# Fitting a minibinder to a charged surface of a cupin protein

How does a small helical protein hold on to a surface where nonpolar patches lie among charges of both signs? That is the problem at this site on a bacterial cupin domain-containing protein, whose strands and loops present tryptophan, valine and alanine amid basic and acidic side chains.

Target sequence: MAIHAVNEKDVKTAKSGRGYTKWLHVTKDEAGPEMMIRHWGPDTDIPVHSHPFHEMFFVLEGEIEIGGTTYPAGSCIYIEKGTPYGPTRAPKGGKVLRYAEARPGK

Starting minibinder, 73 residues: SDQEELIALLRKIKAAPGMEDGEGKVELLIFWVEDGDTTKKELLSQYDRLEESYPQIAPFSEELRRLAKKVLR

The binder meets the target through helices 2 and 3 and the loops leading into them. Each design modifies the template, meaning the best design so far, and is compared with it. All structures and binding effects here are computed predictions, not experimental observations.

## E27K and E52R

Together, E27K and E52R give a much poorer predicted binder. In the template, E27 on helix 2 rests against target A14, and E52 on helix 3 forms a salt bridge with target R103. The variant cannot be placed reliably on the target. Repulsion from R103 is plausible, but the effects of the two charge reversals cannot be separated.

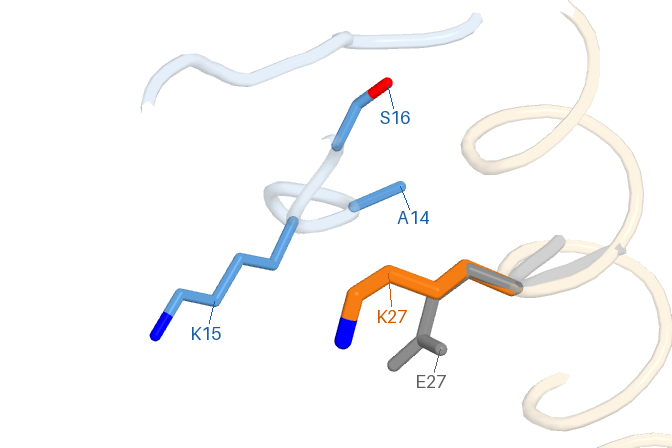
E27K overlaid on the template's pose near target A14, K15 and S16, with the old side chain gray, the new one orange and target residues blue. In every panel, a dashed line is a polar contact in that particular model; the description keeps to bonds found in a majority of the models.

## K25R

With K25R, predicted affinity is higher. This helix 2 arginine keeps lysine's contact with target W23 and its salt bridge to target E34, despite lying near the target's positive R98. Binder D21 also gains contact with target I46. Arginine's flat, charged group may suit the neighbouring ring and carboxylate better. K25R enters the template.

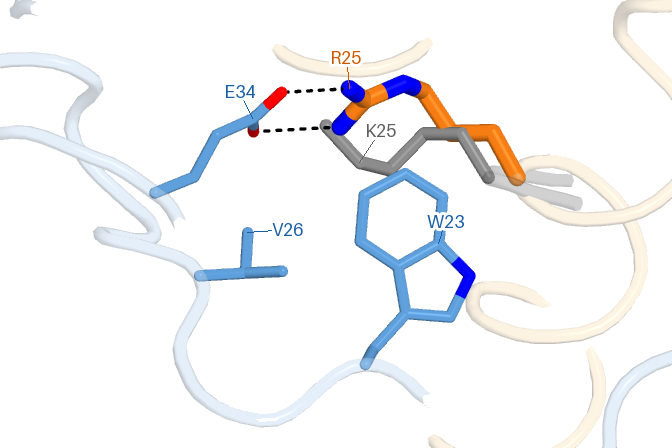
K25R beside target W23, V26 and E34.

## F31D

F31D is predicted to be very harmful. The helix 2 phenylalanine lies across target K12, T13 and A14, whereas the aspartate variant has no dependable bound arrangement. A small, charged side chain probably cannot replace that broad nonpolar contact.

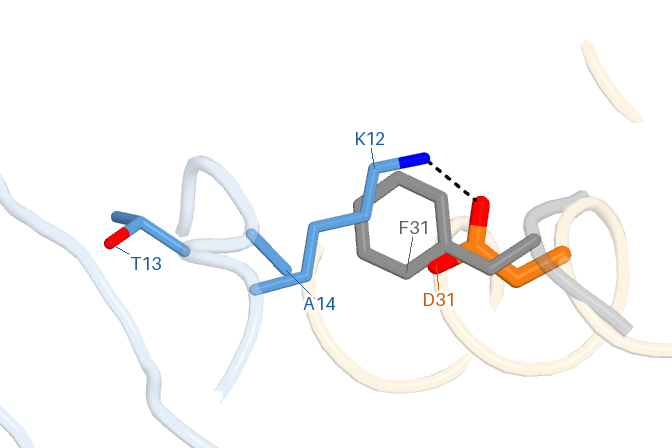
F31D with target K12, T13 and A14.

## E42K

The modelled interaction gets much weaker with E42K. Both side chains reach from helix 3 to target K28, and binder E52 even gains a salt bridge to target K106. The likely cost is electrostatic, since a positive side chain replaces a negative one beside a lysine.

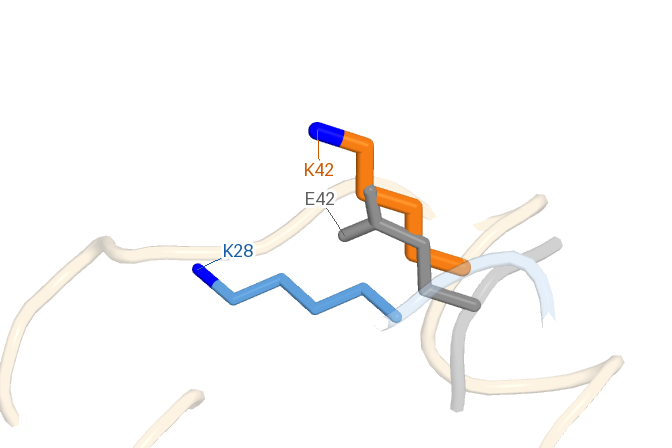
E42K next to target K28.

## S45Y

S45Y makes a better predicted binder. On helix 3, serine hydrogen-bonds to target E30. Tyrosine lies against target D29 and E30 and hydrogen-bonds to the backbone of E30 and A31, while binder K41 gains a salt bridge to D29. A ring tipped with a hydroxyl seems to suit this loop, outweighing contacts lost elsewhere. S45Y joins K25R in the template.

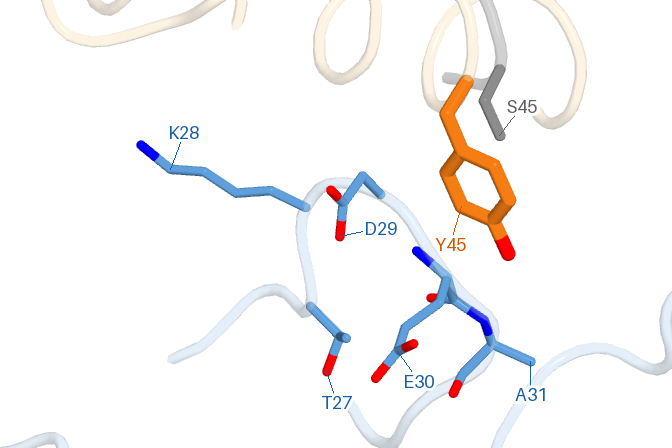
S45Y at the target loop from T27 to A31.

## F31T

Predicted affinity is lower with F31T. Threonine keeps contact with target K12 but loses T13 and A14. Because threonine is uncharged, this suggests that the ring's coverage matters in its own right.

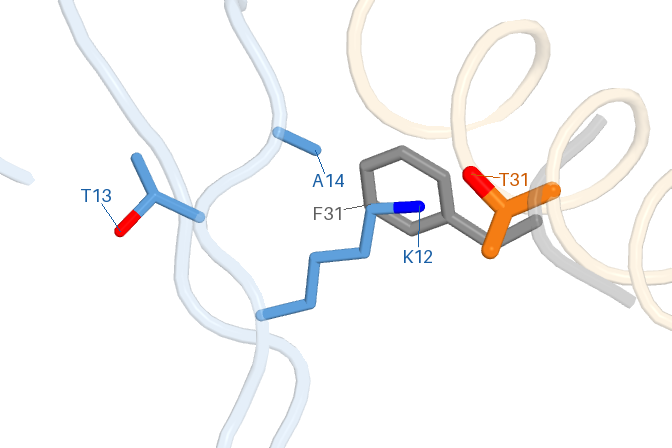
F31T with target K12, T13 and A14.

## L29W and R65I

Combining L29W on helix 2 with R65I on helix 4 weakens the modelled interaction. Neither position touches the target consistently, before or after, yet the loop preceding helix 2 changes partners. Binder E23 gains backbone hydrogen bonds to target T21 and W23, while the links from binder D21, E23 and G24 to target R38, G17 and W23, respectively, disappear. This exchange does not clearly explain the decline.

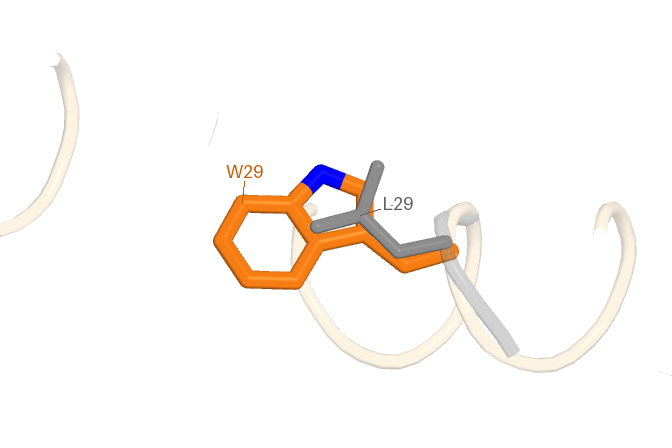
L29W, with no target residue close enough to draw.

## A16L

A16L leaves predicted affinity about the same. Neither side chain at this loop position makes lasting target contact. Binder E20 and E23 gain hydrogen bonds to target S16, while binder K41 loses its salt bridge to target D29, perhaps an even trade. The template is unchanged.

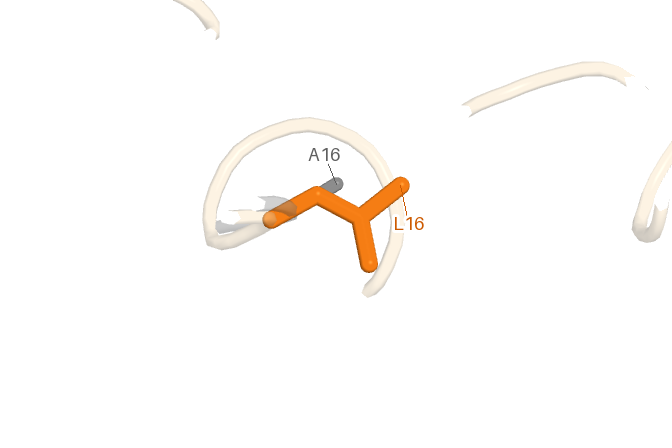
A16L, with the old binder overlaid on the new pose and no target residue close enough to draw.

## E20D and E27V

The pair E20D and E27V is predicted to be harmless, but offers no clear gain and is not kept. Loop position 20 stays peripheral, grazing target P47 instead of S16 and R18. Valine at 27 preserves the contact with target A14, which suggests that this contact needs no negative charge.

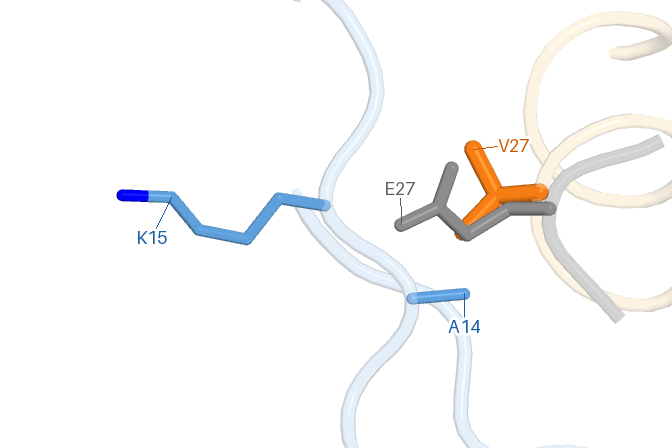
E27V beside target A14 and K15.

## R65I

With R65I alone, the modelled interaction is essentially unchanged, and the template stays. Neither residue engages the target. The earlier decline with L29W and R65I therefore seems to involve the tryptophan, alone or through the pairing.

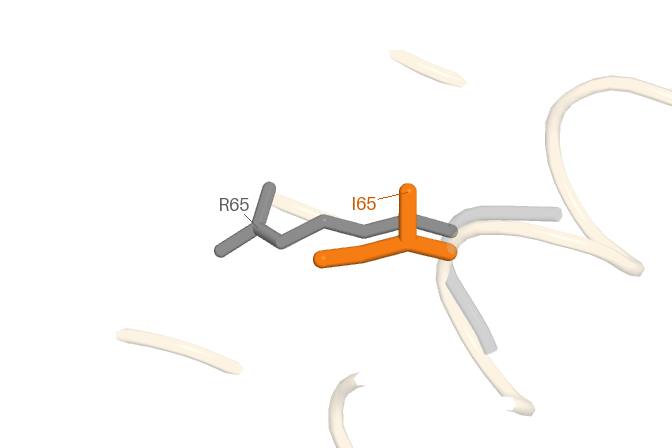
R65I, with no target residue within drawing distance.

## E23S

E23S gives a comparable predicted binder and is not adopted. The loop glutamate hydrogen-bonds to the backbone of target G17, whereas serine only brushes K15, S16 and G17. Binder D21 also loses its salt bridge to target R38. Both links appear dispensable in this template.

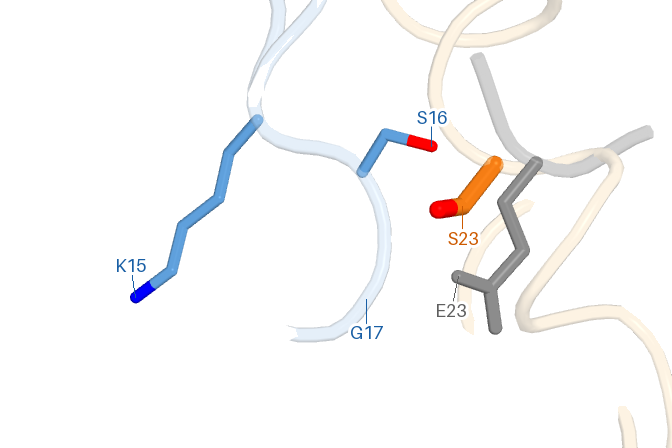
E23S near target K15, S16 and G17.

## A16L and L29W

When A16L and L29W come together, predicted affinity is higher. Neither position makes steady target contact, before or after. Binder E23 gains backbone hydrogen bonds to target T21 and W23 and settles against M36, replacing the earlier links made by binder D21, E23 and G24.

Much the same exchange accompanies the unfavourable L29W and R65I pair, so it cannot explain the gain by itself. Since A16L alone changes little, the two substitutions may cooperate indirectly, perhaps by shaping the loop. Both enter the template.

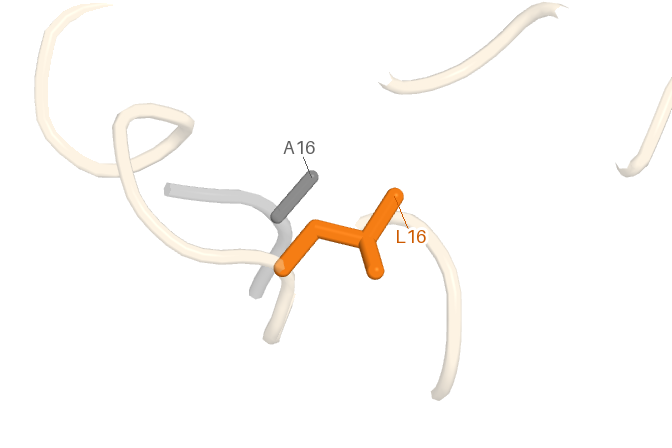
A16L in the design that also carries L29W, with no target residue close enough to draw.

## Y45T

Y45T yields a far poorer predicted binder. Tyrosine covers target K28, D29 and E30 and hydrogen-bonds to the backbone of E30 and A31, but threonine scarcely reaches K28. Its hydroxyl probably sits on too short a side chain. Binder D21 and E23 also return to their earlier partners.

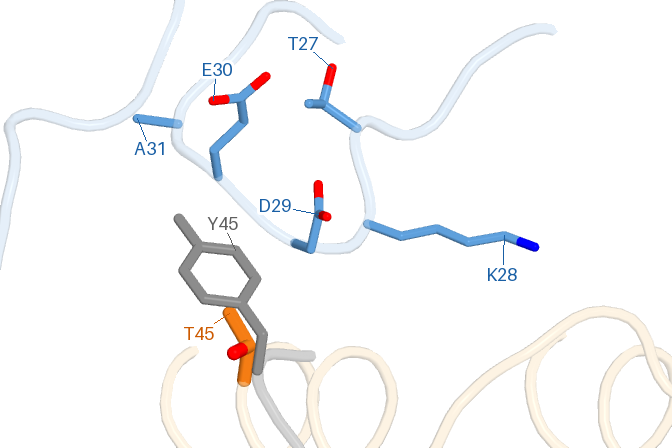
Y45T at the target loop from T27 to A31.

## G24H and R25N

Predicted affinity is much lower with G24H and R25N. In the template, loop residue G24 skims target A14, K15, S16 and W23, while R25 contacts target W23 and pairs with E34. No reliable complex emerges for the variant. Histidine may crowd the loop, and the shorter, neutral asparagine cannot form a salt bridge, so either or both could be responsible.

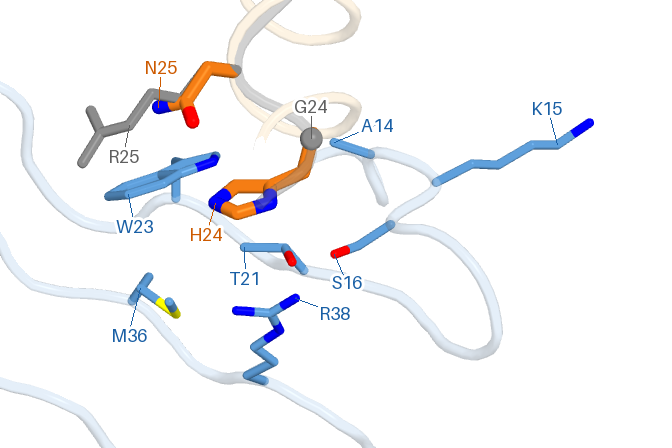
G24H and R25N overlaid on the template's pose, near target residues including A14, S16, W23 and R38.

## E27W

E27W makes the modelled interaction far weaker. Glutamate sits against target A14, but with tryptophan the binder's placement becomes uncertain. Given that valine is tolerated here, excess bulk is a likelier cause than lost charge.

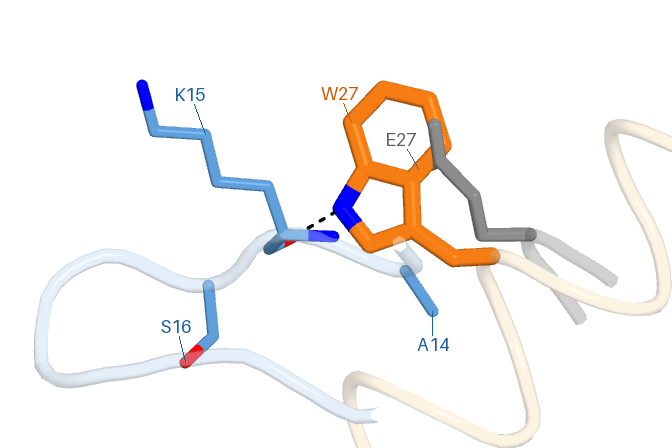
E27W with target A14, K15 and S16.

## Y45A

Y45A is predicted to be strongly harmful. Alanine gives up tyrosine's packing and hydrogen bonds along the target loop, retaining only a glancing contact with K28, and the binder loop around E23 again reverts. Serine, threonine and alanine all trail tyrosine, which points to a need for reach and surface area.

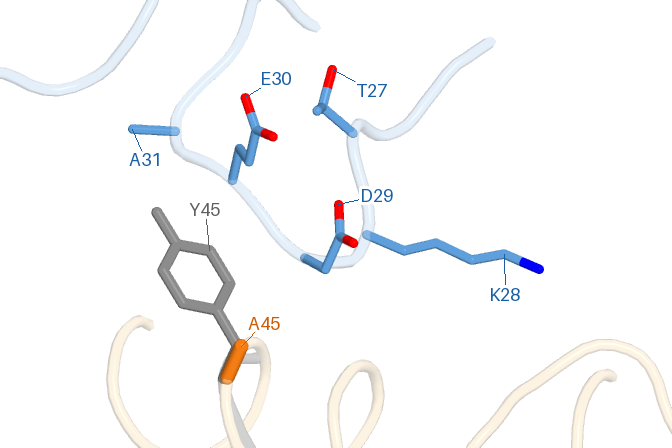
Y45A at the target loop from T27 to A31.

## E23V

With E23V, predicted affinity is far lower. In this template, E23 nestles against target W23, M36 and R38, forms salt bridges with R38 and R98, and hydrogen-bonds through its backbone to T21 and W23. The valine variant has no trustworthy binding position. Losing the salt bridges is a likely cause, and valine's branching may also strain the loop. The tolerated E23S belongs to an earlier template, where glutamate has a smaller role.

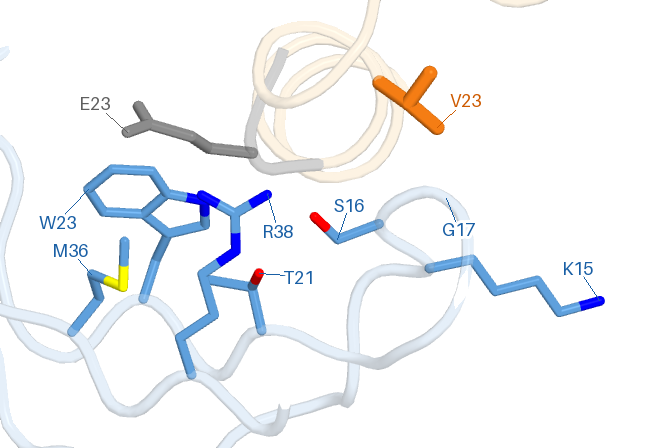
E23V overlaid on the template's pose, near target residues including T21, W23, M36 and R38.

## The resulting design

The best design overall carries A16L, K25R, L29W and S45Y. It is a far better predicted binder than the start, and its interface is modelled with confidence.

Final sequence: SDQEELIALLRKIKALPGMEDGEGRVELWIFWVEDGDTTKKELLYQYDRLEESYPQIAPFSEELRRLAKKVLR

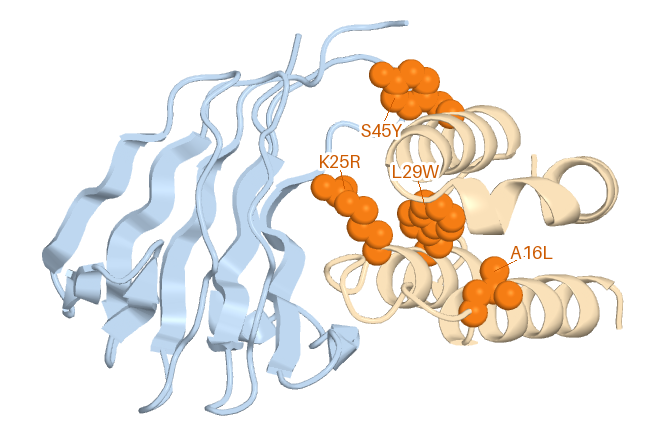
The whole final complex, with the target pale blue, the binder pale orange and side chains that differ from the start as orange spheres.

## What this target wants from a binder

The predictions favor aromatic side chains at two binder positions: phenylalanine at 31 to cover target K12 to A14, and tyrosine at 45 to lie along target K28 to A31 and bond to its backbone. They also favor matched charges, with arginine at 25 beside target W23 and E34 and, in the final loop arrangement, glutamate at 23 facing target R38 and R98. Binder L16 and W29 appear to help together, without steady target contact.

Binder L28 and W32 add nonpolar contact with target W23 and V26, while binder D35 and E52 pair with target K12 and R103, although no design tests these individually.

The predictions argue against small side chains at 31 or 45, lysine at 42, valine at 23 and great bulk at 27, where glutamate or valine fits. They also disfavor reversing the charges at 27 and 52 together, or pairing histidine at 24 with asparagine at 25.